Target, a DUF309 domain-containing protein from the Cyanobacteriota/Melainabacteria group: MTATLPSNLQDDFLKGIHEFNAREFFECHETLEHVWQEYRQDDRELIQGIIQISVGYYHLLRKNSVGALKLLKRGLWRVEKFAPIYFDLDLSPFIANVSEDVRTTELIEHPPASELRIPRIGFISPSPHC

Starting binder, a nanobody (VHH) of 119 residues: QVQLVESGGGLVQPGGSLRLSCAASGFTGPPDWSYWVRQAPGKGPEWLSHMIPSIGLIKYTDSVKGRFTISRDNAKNTLYLQMNSLKPDDTAVYYCVAGQVEEGYPSYWGQGTQVTVSS

Computed backbone of the complex, before any changes:
Amino acid sequence: MTATLPSNLQDDFLKGIHEFNAREFFECHETLEHVWQEYRQDDRELIQGIIQISVGYYHLLRKNSVGALKLLKRGLWRVEKFAPIYFDLDLSPFIANVSEDVRTTELIEHPPASELRIPRIGFISPSPHC
Amino acid sequence: QVQLVESGGGLVQPGGSLRLSCAASGFTGPPDWSYWVRQAPGKGPEWLSHMIPSIGLIKYTDSVKGRFTISRDNAKNTLYLQMNSLKPDDTAVYYCVAGQVEEGYPSYWGQGTQVTVSS
């Protein structure tokens, strides 16, 4: 079983995840920061981690790789604590792919978008095989 | 095409042991992440153990810690779940879940194997 957010925050949380997956990273940060400010339980650390990764990608795509790298690493450190599944999110693919982008950014100053994974955040699925 | 096939389930008495196997095919190498999940009737999925080898991450959920052990055999591209000290509450369908970083955003799920623990 996974933890769930209170019903009054679920729609905003889903909106933030969808904004991340649409690469609307500034918007994702604003939406999830609202959720994070209202949600006072300790597991809000996961939300903070996602916010940091979103801002990290925002900066990475604007060629601020030093600031981006710090945010991506800090956000990963937070998100890893909740792997593999939390808030109905499948965090393992997300963590693995963001980790690859951190490695790429350590090796290539200002990596072009074609060298980046920039993963989506997926929800758990009991049978993705079709 | 990626395929995960679980085996090794069955009926076992409380206190017994089972070893589940997950044969992975269609990957271009070992999975970059993998975990075991179970689903009891009428419940949502419950993760049990997971592994991301590139960052040295291996974790277990509290209800199975000390009783279950995950491992892999990269030469056979097979994942394992050793289950000891089984309890009736462990009765569920057990799924292997895995993926690779490449296009990386789907986790693939096996079809599951039934484990039944009853006296």

The site combines a helical face of the target, including S92, P93 and A96, with loop residues such as P84, I85, D90 and R117. The nanobody starts with CDR1 and CDR2 against the stretch from E80 to A96, CDR3 reaching D90 and R117, and its framework residue W109 on the target's tail. Residues are numbered sequentially along each chain, not by an antibody scheme.

Every structure and every effect on binding described here is computed, not measured. Each mutant is made from the best design so far and compared with it.

## Mutant 1: Y108->F

Problem: Does Y108->F leave binding intact?

Solution: Yes, predicted binding is essentially untouched. Neither ring makes a steady contact from this CDR3 position, so the hydroxyl appears to matter little. Next door, the binder's W109 lets go of the target's S125 and P126 at no evident cost. The starting design stays.

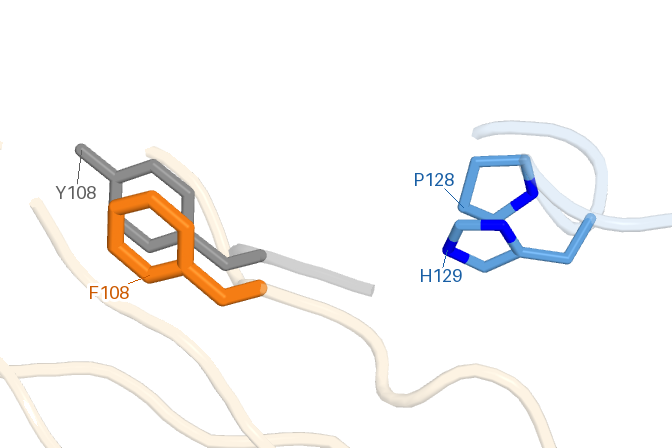
Y108->F near the target's P128 and H129, with the old side chain in gray, the new one in orange and target residues in blue. Only one of the repeated predictions is pictured each time, with dashes for its possible hydrogen bonds; some don't hold up in repeat predictions, and the text doesn't count them.

## Mutant 2: Y35->F

Problem: Does the Y35->F mutant bind less well than the best design so far?

Solution: No, it is predicted to bind about as well. In CDR1, Y35 rests against the target's P84, I85 and S92 and hydrogen-bonds to D90. Phenylalanine keeps the packing but loses the bond, which suggests the ring matters more than its hydroxyl. The swap is not kept.

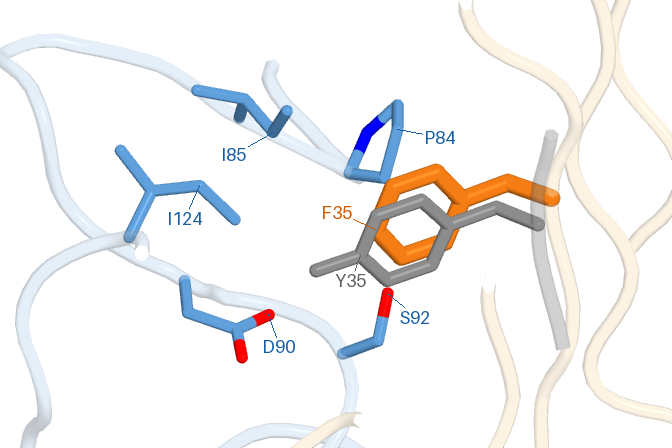
Y35->F among the target's P84, I85, D90 and S92.

## Mutant 3: L57->Y

Problem: Does L57->Y outperform the best design so far?

Solution: No, it underperforms in the prediction. L57, in CDR2, has no steady contact with the target, yet tyrosine here leaves the binder without a reliable modelled pose. A bulky ring may fit poorly, though the contacts do not show why. Leucine stays.

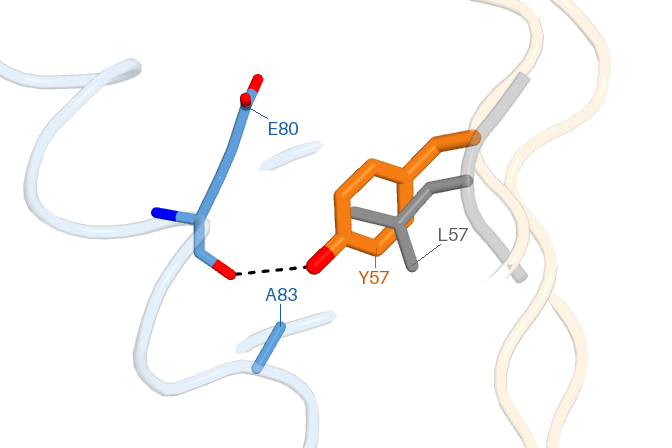
L57->Y beside the target's E80 and A83.

## Mutant 4: I55->V

Problem: What is the verdict on I55->V?

Solution: Detrimental to predicted binding. The smaller CDR2 side chain still touches the target's E80 and adds I95. Elsewhere, the binder gains hydrogen bonds to S99 and H129 but loses those to the backbone of A83 and S125. This mixed exchange does not clearly explain the decline, and the swap is dropped.

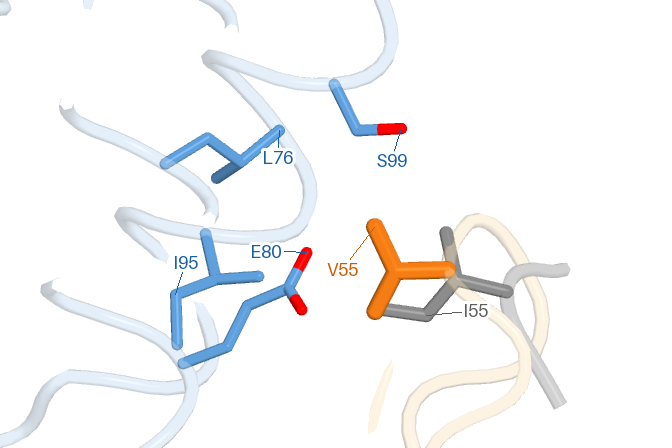
I55->V with the target's E80, I95 and S99.

## Mutant 5: Y35->T

Problem: How does Y35->T alter the way the binder recognises the target?

Solution: Predicted recognition worsens, and no dependable pose emerges. Threonine has a hydroxyl, but is probably too short to reach the target's D90 or fill the space against P84 and I85. Since phenylalanine is tolerated, size looks important here. Tyrosine stays.

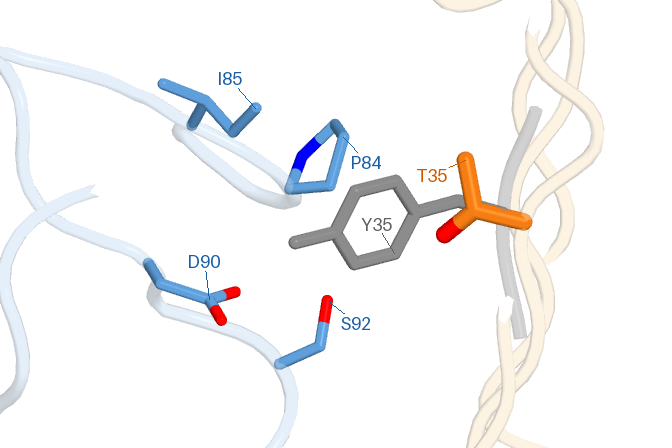
Y35->T facing the target's P84, I85, D90 and S92.

## Mutant 6: S107->K

Problem: Does S107->K leave binding intact?

Solution: No, it is predicted to impair binding. S107, in CDR3, hydrogen-bonds to the target's D90. Lysine might seem a natural partner for that acid, but the mutant has no convincing pose. Perhaps the long chain lacks room where serine fits. The swap is discarded.

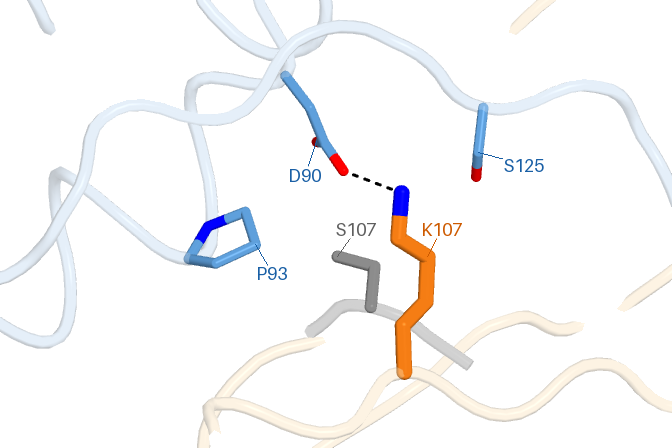
S107->K near the target's D90, P93 and S125.

## Mutant 7: Y105->K

Problem: Does the Y105->K mutant bind less well than the best design so far?

Solution: No, its computed binding is much the same. In this pose, Y105 of CDR3 only grazes the target's P93 and R120, and lysine makes no steady contact. There seems to be little to lose or gain, and tyrosine remains.

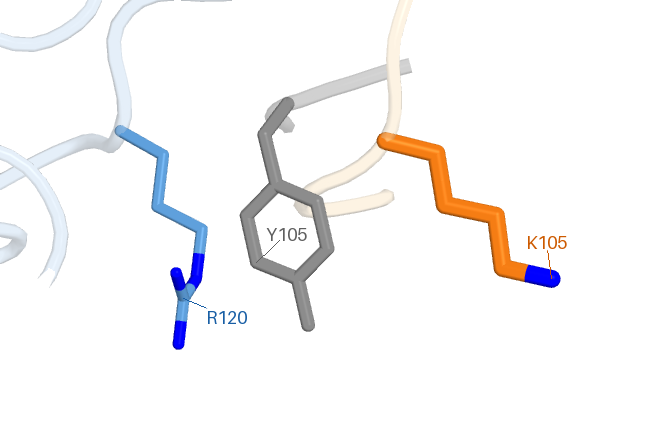
Y105->K beside the target's R120.

## Mutant 8: K59->H and Y105->V

Problem: Does K59->H with Y105->V outperform the best design so far?

Solution: No, predicted binding is far worse, and the pose becomes uncertain. K59, in CDR2, hydrogen-bonds to the backbone of the target's K81 and A83, which the shorter histidine may not reach. Valine also replaces the lightly engaged Y105, so neither swap can take the blame alone. Both are dropped.

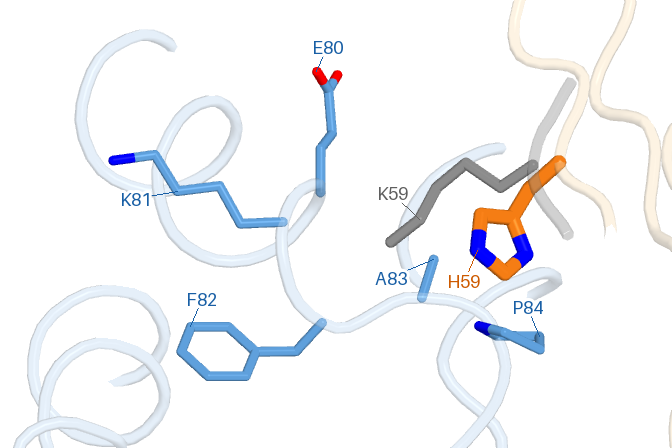
K59->H beside the target's E80 to P84.

## Mutant 9: K59->F

Problem: What is the verdict on K59->F?

Solution: Detrimental in the prediction, with no trustworthy pose. A phenylalanine side chain cannot donate the hydrogen bonds that lysine offers the backbone of the target's K81 and A83. Together with the histidine mutant, this suggests the spot suits a long, flexible donor. Lysine stays.

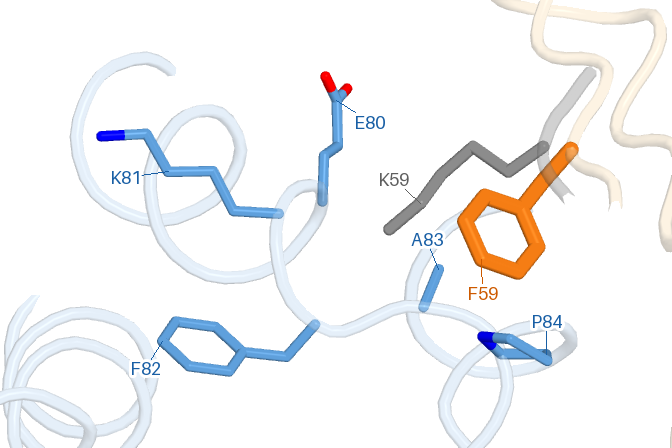
K59->F alongside the target's E80 to P84.

## Mutant 10: E102->D

Problem: How does E102->D alter the way the binder recognises the target?

Solution: Predicted recognition is about as good as before. E102, in CDR3, uses its backbone to hydrogen-bond to the target's R117, while aspartate forms a salt bridge instead. The binder's W109 also loses S125 and P126. The new charge pair brings no net gain and is not kept.

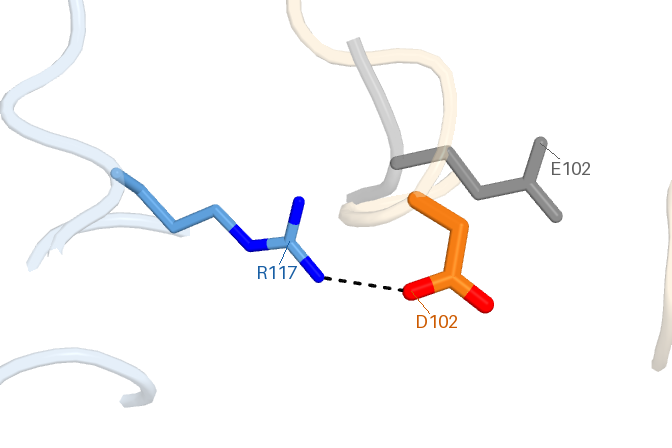
E102->D next to the target's R117.

## Mutant 11: P106->R

Problem: Does P106->R leave binding intact?

Solution: No, modelled binding suffers, and the binder cannot be placed with confidence. P106 has no steady contact with the target, so lost contacts do not explain this. Proline restricts the backbone and may hold CDR3 in a useful shape. It stays.

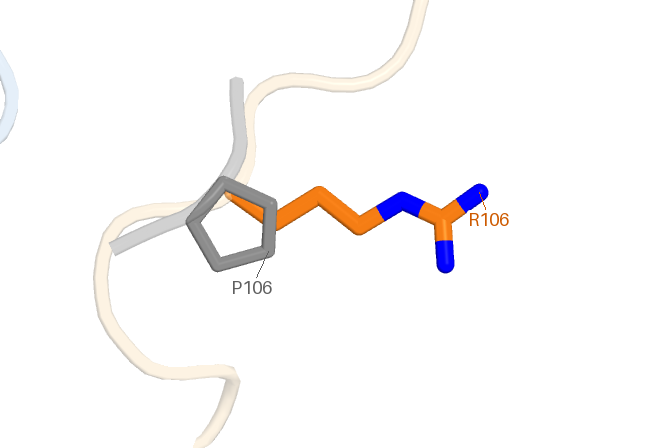
P106->R, with no target residue close enough to be drawn.

## Mutant 12: S34->M and L57->Y

Problem: Does the mutant with S34->M and L57->Y bind less well than the best design so far?

Solution: Yes, it is predicted to bind far less well, and has no reliable pose. Neither original residue steadily touches the target. L57->Y alone does less harm, so methionine probably adds to the damage, perhaps by crowding CDR1 between the contact residues W33 and Y35. Neither swap is kept.

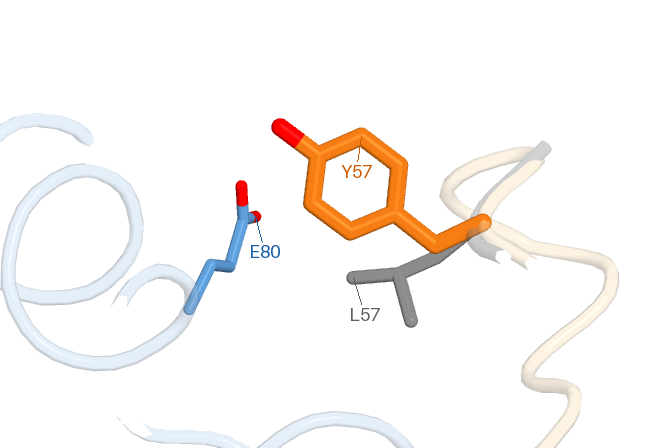
L57->Y near the target's E80.

## Mutant 13: Y35->R

Problem: Does Y35->R outperform the best design so far?

Solution: Yes, it is predicted to bind better. Where tyrosine offers packing and a hydrogen bond to the target's D90, arginine forms a salt bridge with D90 and hydrogen-bonds to S92. It plausibly supplies the reach that threonine lacks, plus a complementary charge.

The pose shifts too. The binder's K59, Y95 and Y105 settle against the target's A83, H129 and P119 respectively, while W33 and V101 leave A96 and S107 loses its bond to D90. This becomes the best design so far.

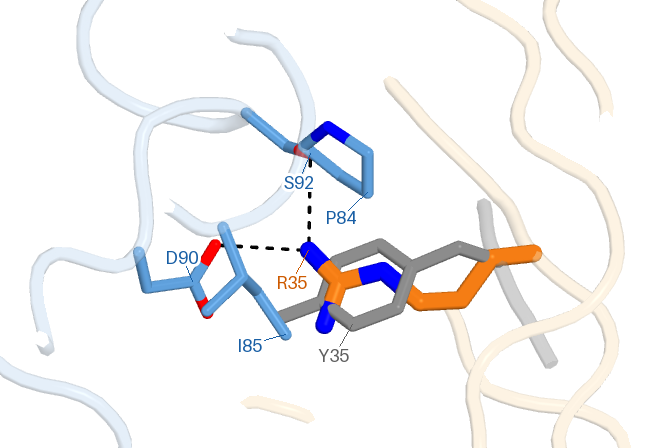
Y35->R with the target's P84, I85, D90 and S92.

## Mutant 14: D32->M

Problem: What is the verdict on D32->M?

Solution: Beneficial to predicted binding. D32, in CDR1, only brushes the target's A96, whereas methionine lies against both A96 and R117. A flexible, nonpolar chain probably covers the alanine's methyl group better than a short acid does. Although the binder's V101 loses touch with N97, M32 is carried forward alongside R35.

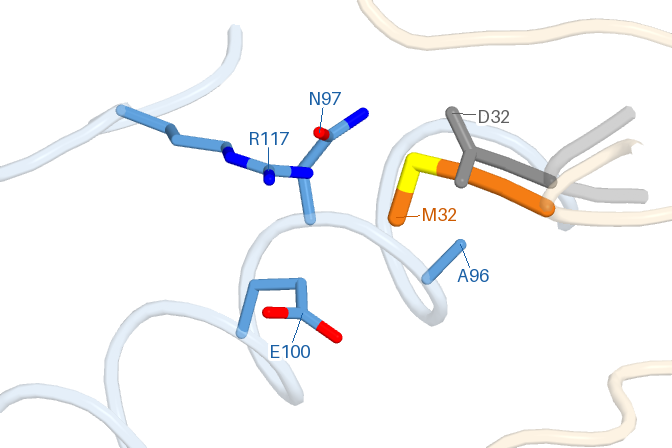
D32->M near the target's A96, N97, E100 and R117.

## Mutant 15: S54->L and L57->E

Problem: How do S54->L and L57->E together alter the way the binder recognises the target?

Solution: Predicted recognition improves. Both CDR2 positions go from glancing contact to packing, L54 against the target's S99 and E100, and E57 against E80. The binder's W33 also regains A96. Leucine's added surface is a plausible help, while E57 puts like charges close together, which is normally unfavorable. Neither swap is tried alone, so the credit cannot be divided. Both are carried forward.

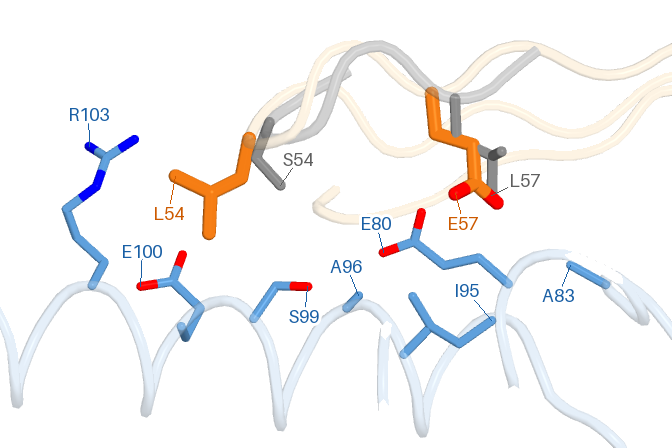
S54->L and L57->E with the target's E80, A83, S99 and E100.

## Mutant 16: Y105->M

Problem: Does Y105->M leave binding intact?

Solution: Yes, computed binding hardly changes. By now, the binder's Y105 lies against the target's P119 and R120 and hydrogen-bonds to the R120 backbone. Methionine keeps the packing without the bond, suggesting that the bond is dispensable. With no gain, tyrosine stays.

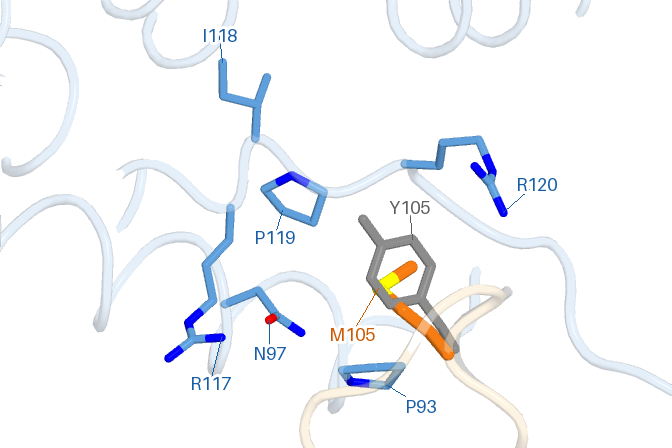
Y105->M against the target's P119 and R120.

## Mutant 17: Y105->Q and S107->H

Problem: Does the mutant with Y105->Q and S107->H bind less well than the best design so far?

Solution: Yes, predicted binding is weaker. Glutamine gives up the target's P119 and R120 and only skims P93, while histidine loses serine's faint contact with D90. The binder's I55 gains contact with E80. The lost packing is a plausible cause, but the larger residue at 107 may also contribute. Both swaps are dropped.

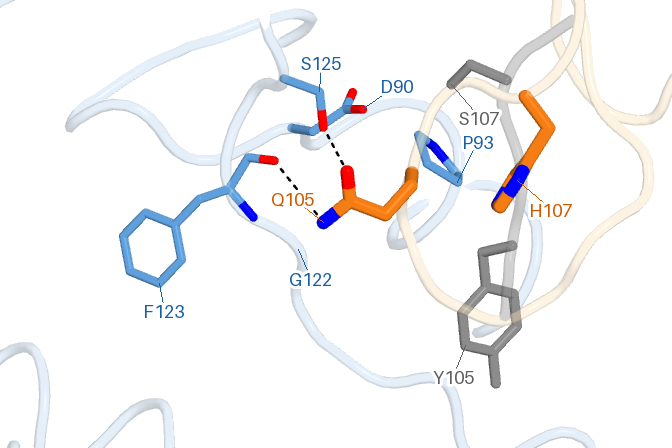
Y105->Q and S107->H near the target's D90 and P93, with the old binder laid onto the new pose.

## What this target wants

The best design overall is mutant 15, carrying D32->M, Y35->R, S54->L and L57->E. It is predicted to bind far better than the start, with a confidently modelled interface.

Final sequence: QVQLVESGGGLVQPGGSLRLSCAASGFTGPPMWSRWVRQAPGKGPEWLSHMIPLIGEIKYTDSVKGRFTISRDNAKNTLYLQMNSLKPDDTAVYYCVAGQVEEGYPSYWGQGTQVTVSS

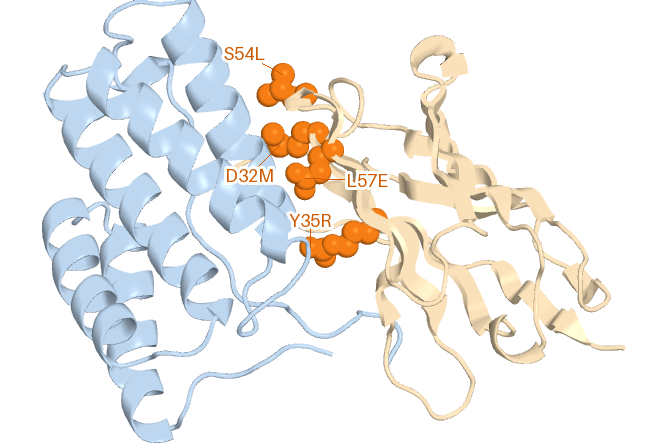
The final complex, with the target in pale blue, the binder in pale orange and side chains that differ from the start as orange spheres.

The predictions favor a long, positive side chain at binder position 35, where arginine pairs with the target's D90, hydrogen-bonds to S92 and, in the final model, also lies against P84 and I85. The binder's W47 and H50 share the contact with P84. At 59 they favor lysine, whose final hydrogen bonds go to the backbone of the target's E80 and K81.

Along the target's helix from S92 to E100, the favored design presents largely nonpolar side chains: M32, W33, I52 and L54, the last supported only in combination with E57. In CDR3, V101 meets the target's R117, E103 forms a salt bridge with R120, and either tyrosine or methionine at 105 covers P119 and R120. The framework's Y95, W109 and G110 hold the target's tail around H129.

The predictions argue against shrinking the binder's Y35 to threonine or I55 to valine, putting rings at 57 or 59, and placing long, positive residues at 106 or 107. They also urge caution at positions such as 34 and 106, which may shape a binding loop without steadily touching the target.